Biochemist: The target is the addiction module toxin RelE from Alphaproteobacteria: MHIRLSADAEADLEQLAEWLQPRSAQGLDRLLTAVFTTLAQLEGFPLLGREGRVEGTRELVVPRTSLIVIYTLPDAYHLDVERILDARQKYPPEEDGSLK

The starting binder is a nanobody, numbered sequentially along its chain: EVQLVESGGGVVQPGRSLRLSCAASGFTLSDYNMHWVRQAPGKGLEWIGNIKPDGSTLYNPSLKSLVTISRDDSTNTLYLQMNSLRAEDTAIYYCARIGGSSGKKYYDIYWGKGTLVTVSS

Folding the sequences together gives this model.
Amino acid sequence: MHIRLSADAEADLEQLAEWLQPRSAQGLDRLLTAVFTTLAQLEGFPLLGREGRVEGTRELVVPRTSLIVIYTLPDAYHLDVERILDARQKYPPEEDGSLK
Amino acid sequence: EVQLVESGGGVVQPGRSLRLSCAASGFTLSDYNMHWVRQAPGKGLEWIGNIKPDGSTLYNPSLKSLVTISRDDSTNTLYLQMNSLRAEDTAIYYCARIGGSSGKKYYDIYWGKGTLVTVSS
Repeated sequence: MHIRLSADAEADLEQLAEWLQPRSAQGLDRLLTAVFTTLAQLEGFPLLGREGRVEGTRELVVPRTSLIVIYTLPDAYHLDVERILDARQKYPPEEDGSLK
Repeated sequence: EVQLVESGGGVVQPGRSLRLSCAASGFTLSDYNMHWVRQAPGKGLEWIGNIKPDGSTLYNPSLKSLVTISRDDSTNTLYLQMNSLRAEDTAIYYCARIGGSSGKKYYDIYWGKGTLVTVSS
């Protein structure tokens, strides 16, 4: 599975990194490390995420962080990372109601 | 075919400097957001820093005074300069293509195979 990073997801990471850089060196390192490790796992295991709150998307919690990777599988060979959001951010209407 | 090949690793004494290279082929290096990442034995990945297409850099704050990322567009090669090396800098060092210039909706992610740096007396 080949991973593509959307411009929106890159911007999401950049905003998080810019906020953390002056506040927590350890936090920045841990966040980026966790994100890159999670993307590597998705490359081998594209179905690790659950069906997402937005139809056609999937969501995977980045371990030991509050981040969620939101992605799609547009075809058999590609995985598109659409957003990388903090779970406390507002995200479309099914954020809290899709799981039992 | 996109390839990233790191080189310049090896055994080096504490306190010395070392420059790693990442030779890129199949794409123009300056069109992409390029990263360096390392993994110490038995540890998780640690992000070192990046260089964007416009040449701006961002570094892991705990490493900022010890590392410099640069590139040579004429040879399509990315560099990591490391100074005052310590035993804890022993790791496999990877370059990665993650993101790029504005104007594309998606950027494919590629990782290098890594080069081992051992800091030992």

Where do they meet?

Structural biologist: Along the target's strand from H2 to S6, and across helices carrying E10, E14 and F36. The binder's CDR3 pairs backbone to backbone with that strand, while its CDR2 and framework lie against the helices. All structures and binding changes here are computed, not measured.

Biochemist: The starting design is our reference until something outranks it. What does N33D do?

Structural biologist: It ranks far lower. The binder's N33, in CDR1, hydrogen-bonds to the target's E10, and the aspartate variant cannot be placed reliably. A negative charge beside that glutamate probably brings repulsion.

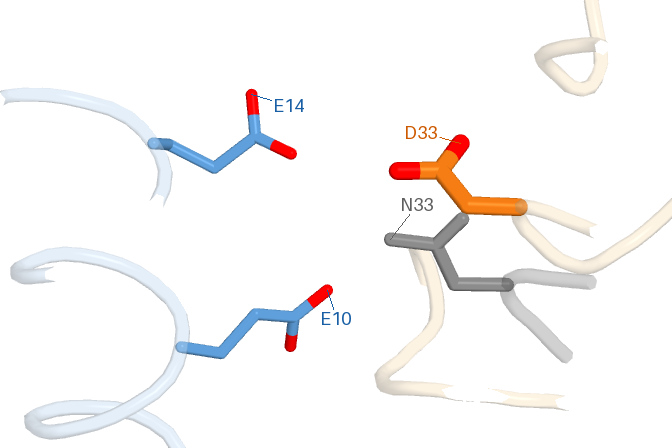
N33D, with the old side chain gray, the new one orange, and the target's E10 and E14 blue. Throughout, dashed lines are the polar contacts of just the one model drawn; the text counts only contacts that most of the models share.

Biochemist: And I109T, in CDR3?

Structural biologist: The predicted effect is neutral, so the reference stays. Isoleucine rests against the target's I3 and L5. Threonine keeps the packing and backbone pairing with I3, loses L5, and adds a hydrogen bond to the I3 backbone. Gain and loss may cancel.

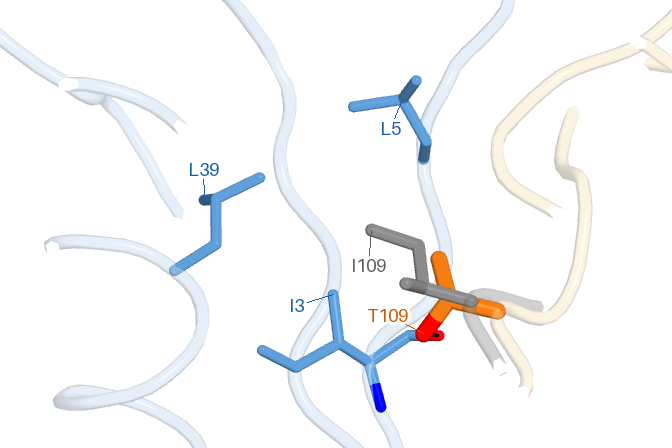
I109T beside the target's I3, L5 and L39.

Biochemist: What about K104R, in the same loop?

Structural biologist: It ranks about the same. Both side chains are positive, and either residue only grazes the target's A7.

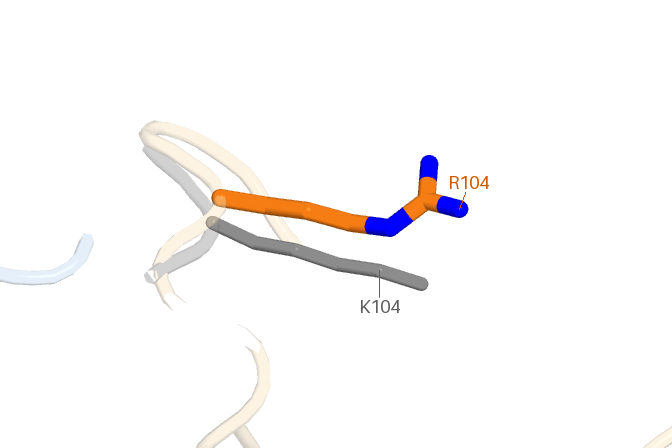
K104R, with no target residue near enough to draw.

Biochemist: How does Y107F fare?

Structural biologist: It is expected to hurt. This CDR3 tyrosine pairs with the target's L5 through the backbone, yet removing its hydroxyl leaves the binding arrangement uncertain. That contact doesn't explain why.

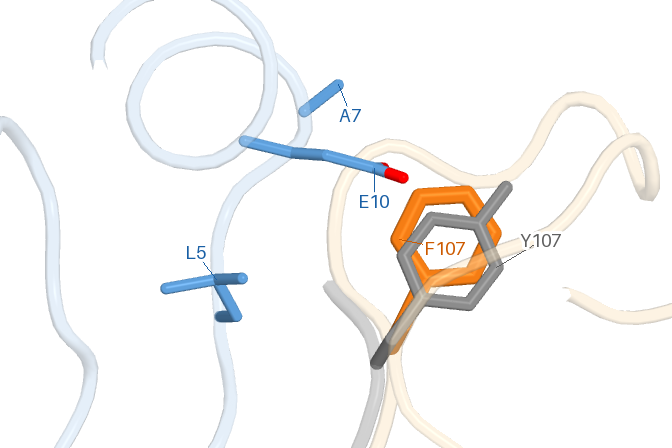
Y107F near the target's L5, A7 and E10.

Biochemist: In CDR2, what comes of L58I?

Structural biologist: A poorer predicted binder. Leucine lies against the target's Q21, while the isoleucine variant has no dependable placement. Branching closer to the backbone may fit this helix surface less well.

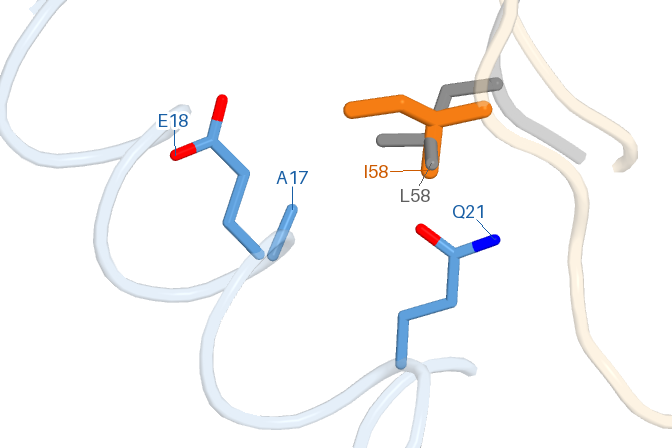
L58I with the target's A17, E18 and Q21.

Biochemist: Back in CDR3, what does Y106F do?

Structural biologist: It is computed to be unfavorable. The tyrosine sits against the target's R4, S6, D80 and E82, and hydrogen-bonds to E82. With phenylalanine the complex becomes uncertain, plausibly because the hydroxyl helped anchor the ring.

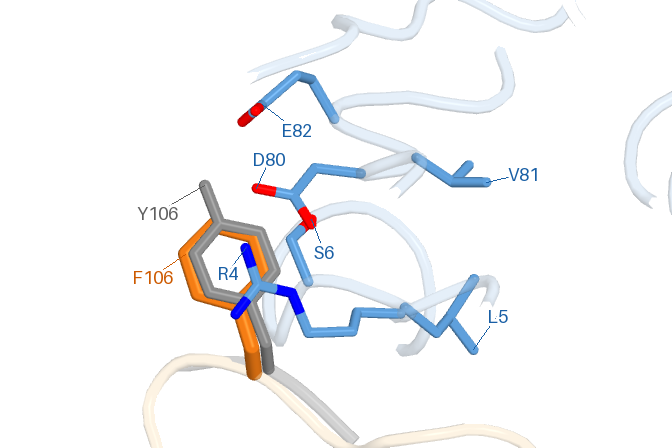
Y106F among the target's R4, L5, S6, D80, V81 and E82.

Biochemist: And Y106E?

Structural biologist: The predicted effect is strongly negative, and no trustworthy arrangement emerges. Glutamate gives up the ring and would bring negative charge toward the target's D80 and E82, which may outweigh any attraction to R4.

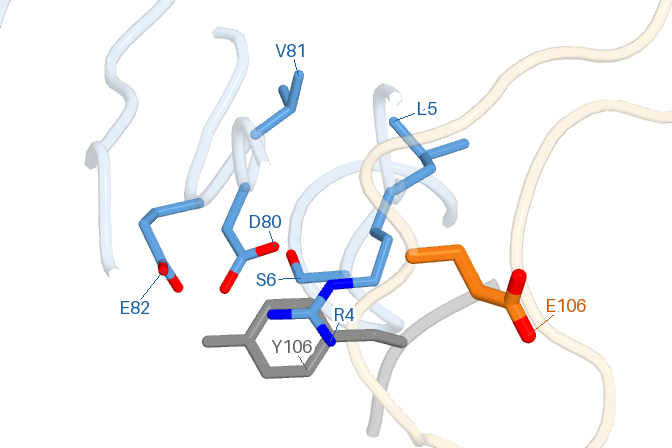
Y106E laid onto the earlier design's pose, with the target's R4, L5, S6, D80, V81 and E82.

Biochemist: The next step is Y107K. How does it rank?

Structural biologist: Lower than the reference. Lysine could in principle keep the backbone bond to the target's L5, but the variant's placement is too doubtful to show a cause.

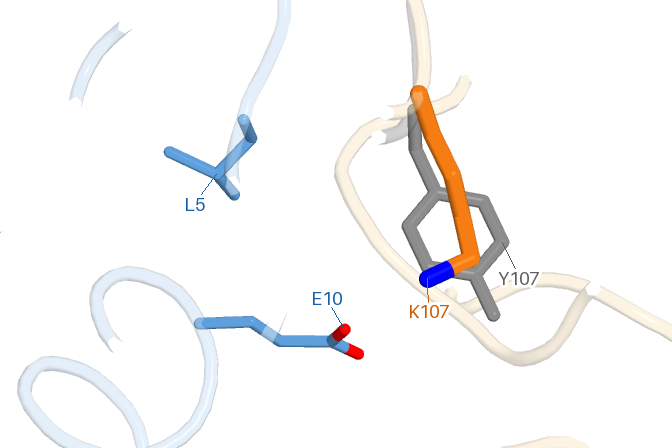
Y107K near the target's L5 and E10.

Biochemist: What about the opposite charge, Y107E?

Structural biologist: Predicted binding is essentially unchanged. The backbone bond to the target's L5 persists, so an aromatic ring seems unnecessary here.

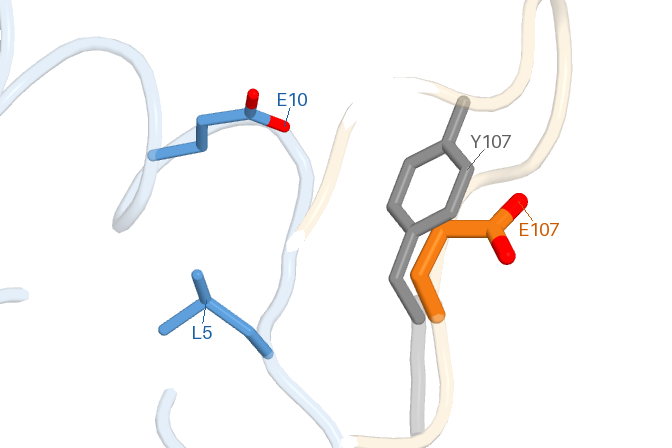
Y107E alongside the target's L5 and E10.

Biochemist: And next door, D108T?

Structural biologist: It ranks level with the reference. Aspartate touches the target's H2 and R4 and hydrogen-bonds to H2, whereas threonine keeps only the R4 contact. This position's hold on H2 appears dispensable.

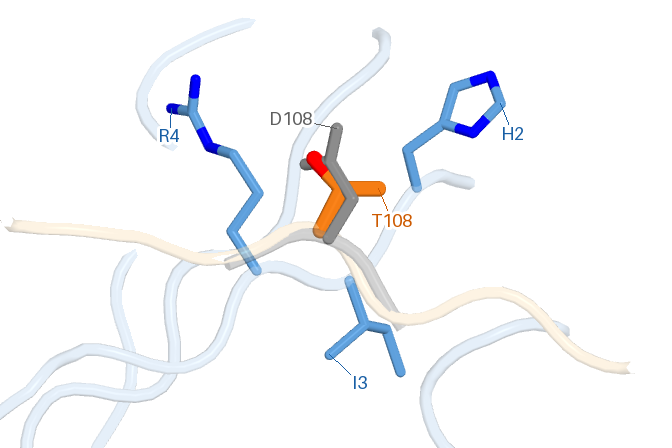
D108T with the target's H2, I3 and R4.

Biochemist: What happens with K105F?

Structural biologist: It is expected to hurt badly. This CDR3 lysine makes a backbone hydrogen bond with the target's A7, and the variant finds no convincing position. A bulky hydrophobic ring might disturb the loop, but the contacts don't settle it.

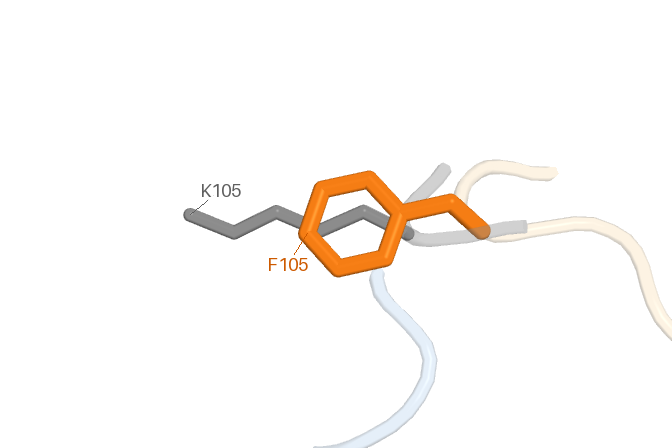
K105F, with no target residue within drawing distance.

Biochemist: How about Y107N?

Structural biologist: It ranks higher and becomes the reference. The backbone bond to the target's L5 remains, while the binder's N33 loses its hydrogen bond to the target's E10. Those contacts don't explain the gain. A short, neutral, polar side chain may suit this spot, since glutamate merely matches tyrosine, and phenylalanine and lysine rank lower.

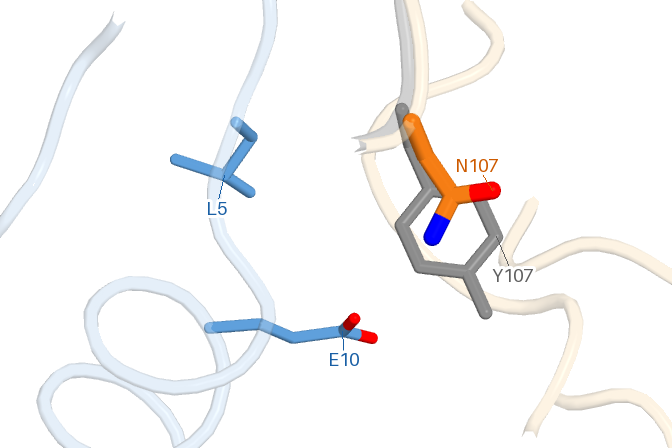
Y107N near the target's L5 and E10.

Biochemist: With Y107N carried forward, what does Y106S do?

Structural biologist: It gives a much poorer predicted binder, with no reliable placement. Serine has a hydroxyl, but is probably too short to reach the target's E82 or cover R4, S6 and D80. Taken with phenylalanine and glutamate, this suggests that both ring and hydroxyl matter.

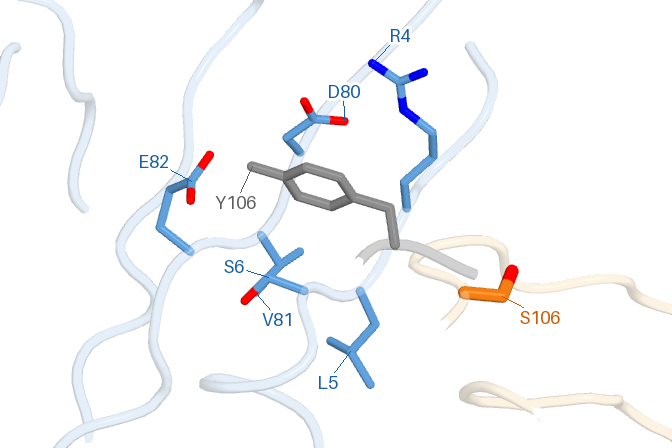
Y106S among the target's R4, L5, S6, D80, V81 and E82.

Biochemist: And Y110Q, at the end of CDR3?

Structural biologist: It is computed to be highly unfavorable. Tyrosine leans on the target's H2, while glutamine makes no lasting contact. The binder's N107 gains a hydrogen bond to the target's E10, but that apparently cannot replace a broad ring against the histidine.

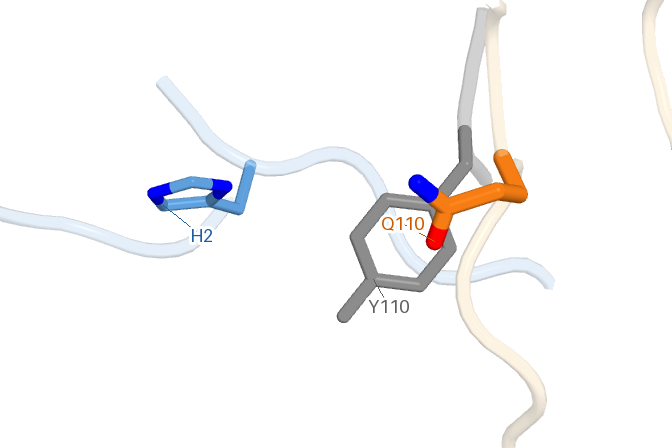
Y110Q beside the target's H2.

Biochemist: Near the start of CDR3, what about I98L?

Structural biologist: The predicted effect is strongly positive, making Y107N/I98L the reference. Isoleucine contacts the target's F36, and leucine reaches both F36 and L5. The binder's V37, L45 and A96 also gain contact with F36. Moving the branch outward seems to let a hydrophobic pocket close around that ring.

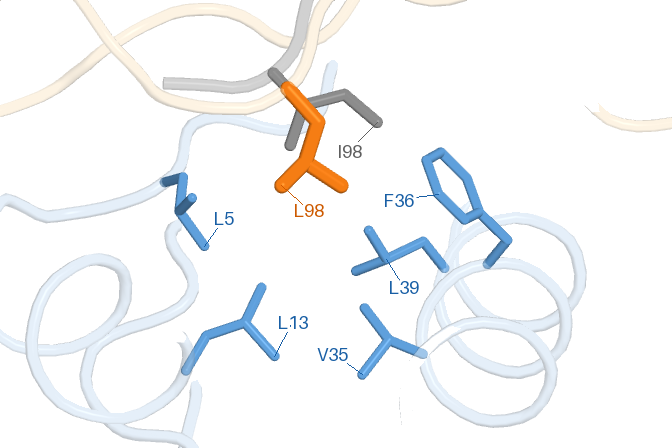
I98L with the target's L5, L13, V35, F36 and L39.

Biochemist: What does the neighbouring mutation G99R do?

Structural biologist: It ranks far below the new reference. Glycine only brushes the target's L5 and E10, whereas arginine forms a salt bridge with E14. The binder's L45 gains contact with the target's T37, but its Y110 leaves the target's H2. The added bulk may shift the interface at a cost the salt bridge cannot repay.

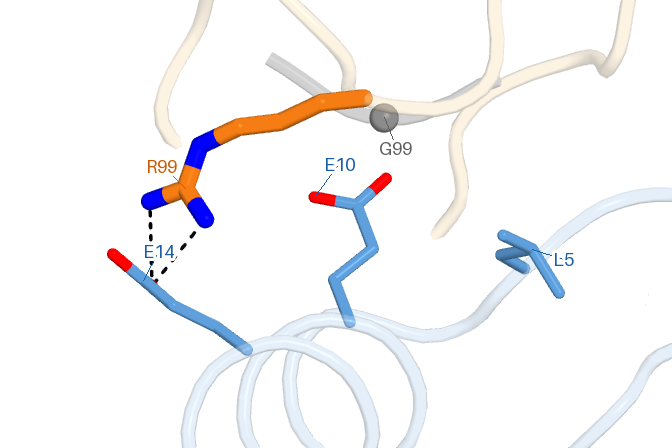
G99R near the target's L5, E10 and E14.

Biochemist: And K104E?

Structural biologist: The ranking hardly moves, and the reference stays. Glutamate, like lysine, just skims the target's A7, so charge seems to matter little here.

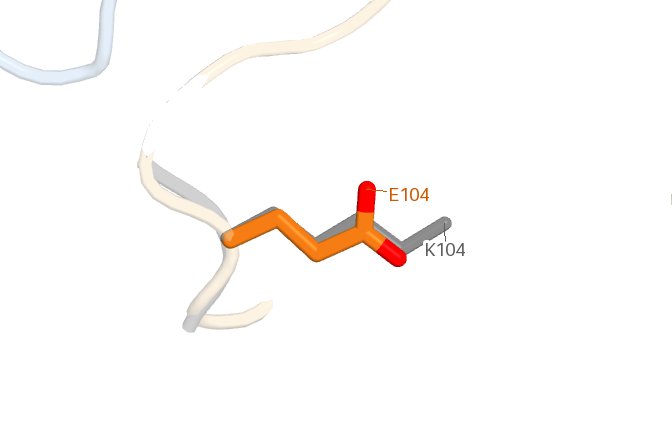
K104E, with no target residue close enough to show.

Biochemist: Which design ranks highest overall?

Structural biologist: I98L/Y107N, a far better predicted binder than the start: EVQLVESGGGVVQPGRSLRLSCAASGFTLSDYNMHWVRQAPGKGLEWIGNIKPDGSTLYNPSLKSLVTISRDDSTNTLYLQMNSLRAEDTAIYYCARLGGSSGKKYNDIYWGKGTLVTVSS

Its interface is modelled with confidence and includes a hydrogen bond from the binder's N107 to the target's E10, which is not seen at the step introducing that mutation.

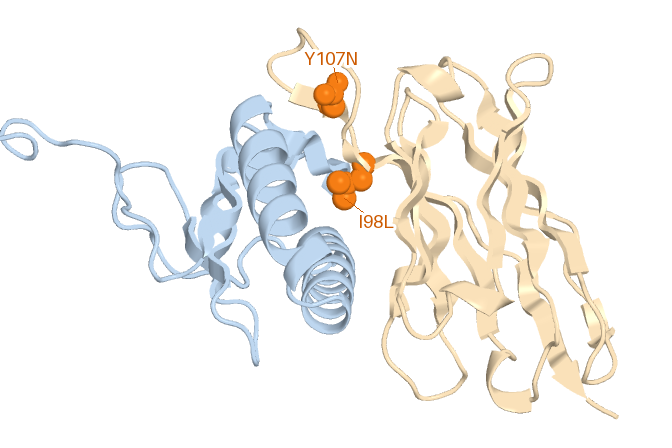
The final complex, with the target pale blue, the binder pale orange, and the side chains changed by I98L/Y107N as orange spheres.

Biochemist: So what does this target want from a binder?

Structural biologist: The predictions favor a hydrophobic pocket around the target's F36, built from the binder's L98 with H35, V37, L45, W47, A96 and W111. They also favor backbone pairing from binder positions 105, 107 and 109 to the target's A7, L5 and I3.

Among the binder side chains tried, the preferences are tyrosine at 106 and 110, asparagine at 107, lysine at 105, and leucine over isoleucine at 58 and 98. The binder's K52 and N60 make polar links to the target's E14 and D29, though no step tests them. Binder positions 104, 108 and 109 tolerate the mutations tried without gaining from them.

The predictions argue against acidic residues at binder positions 33 and 106, phenylalanine at 105, 106 or 107, lysine at 107, and giving up the ring at 106 or 110. They also favor leaving 99 as glycine, even though arginine there offers a salt bridge.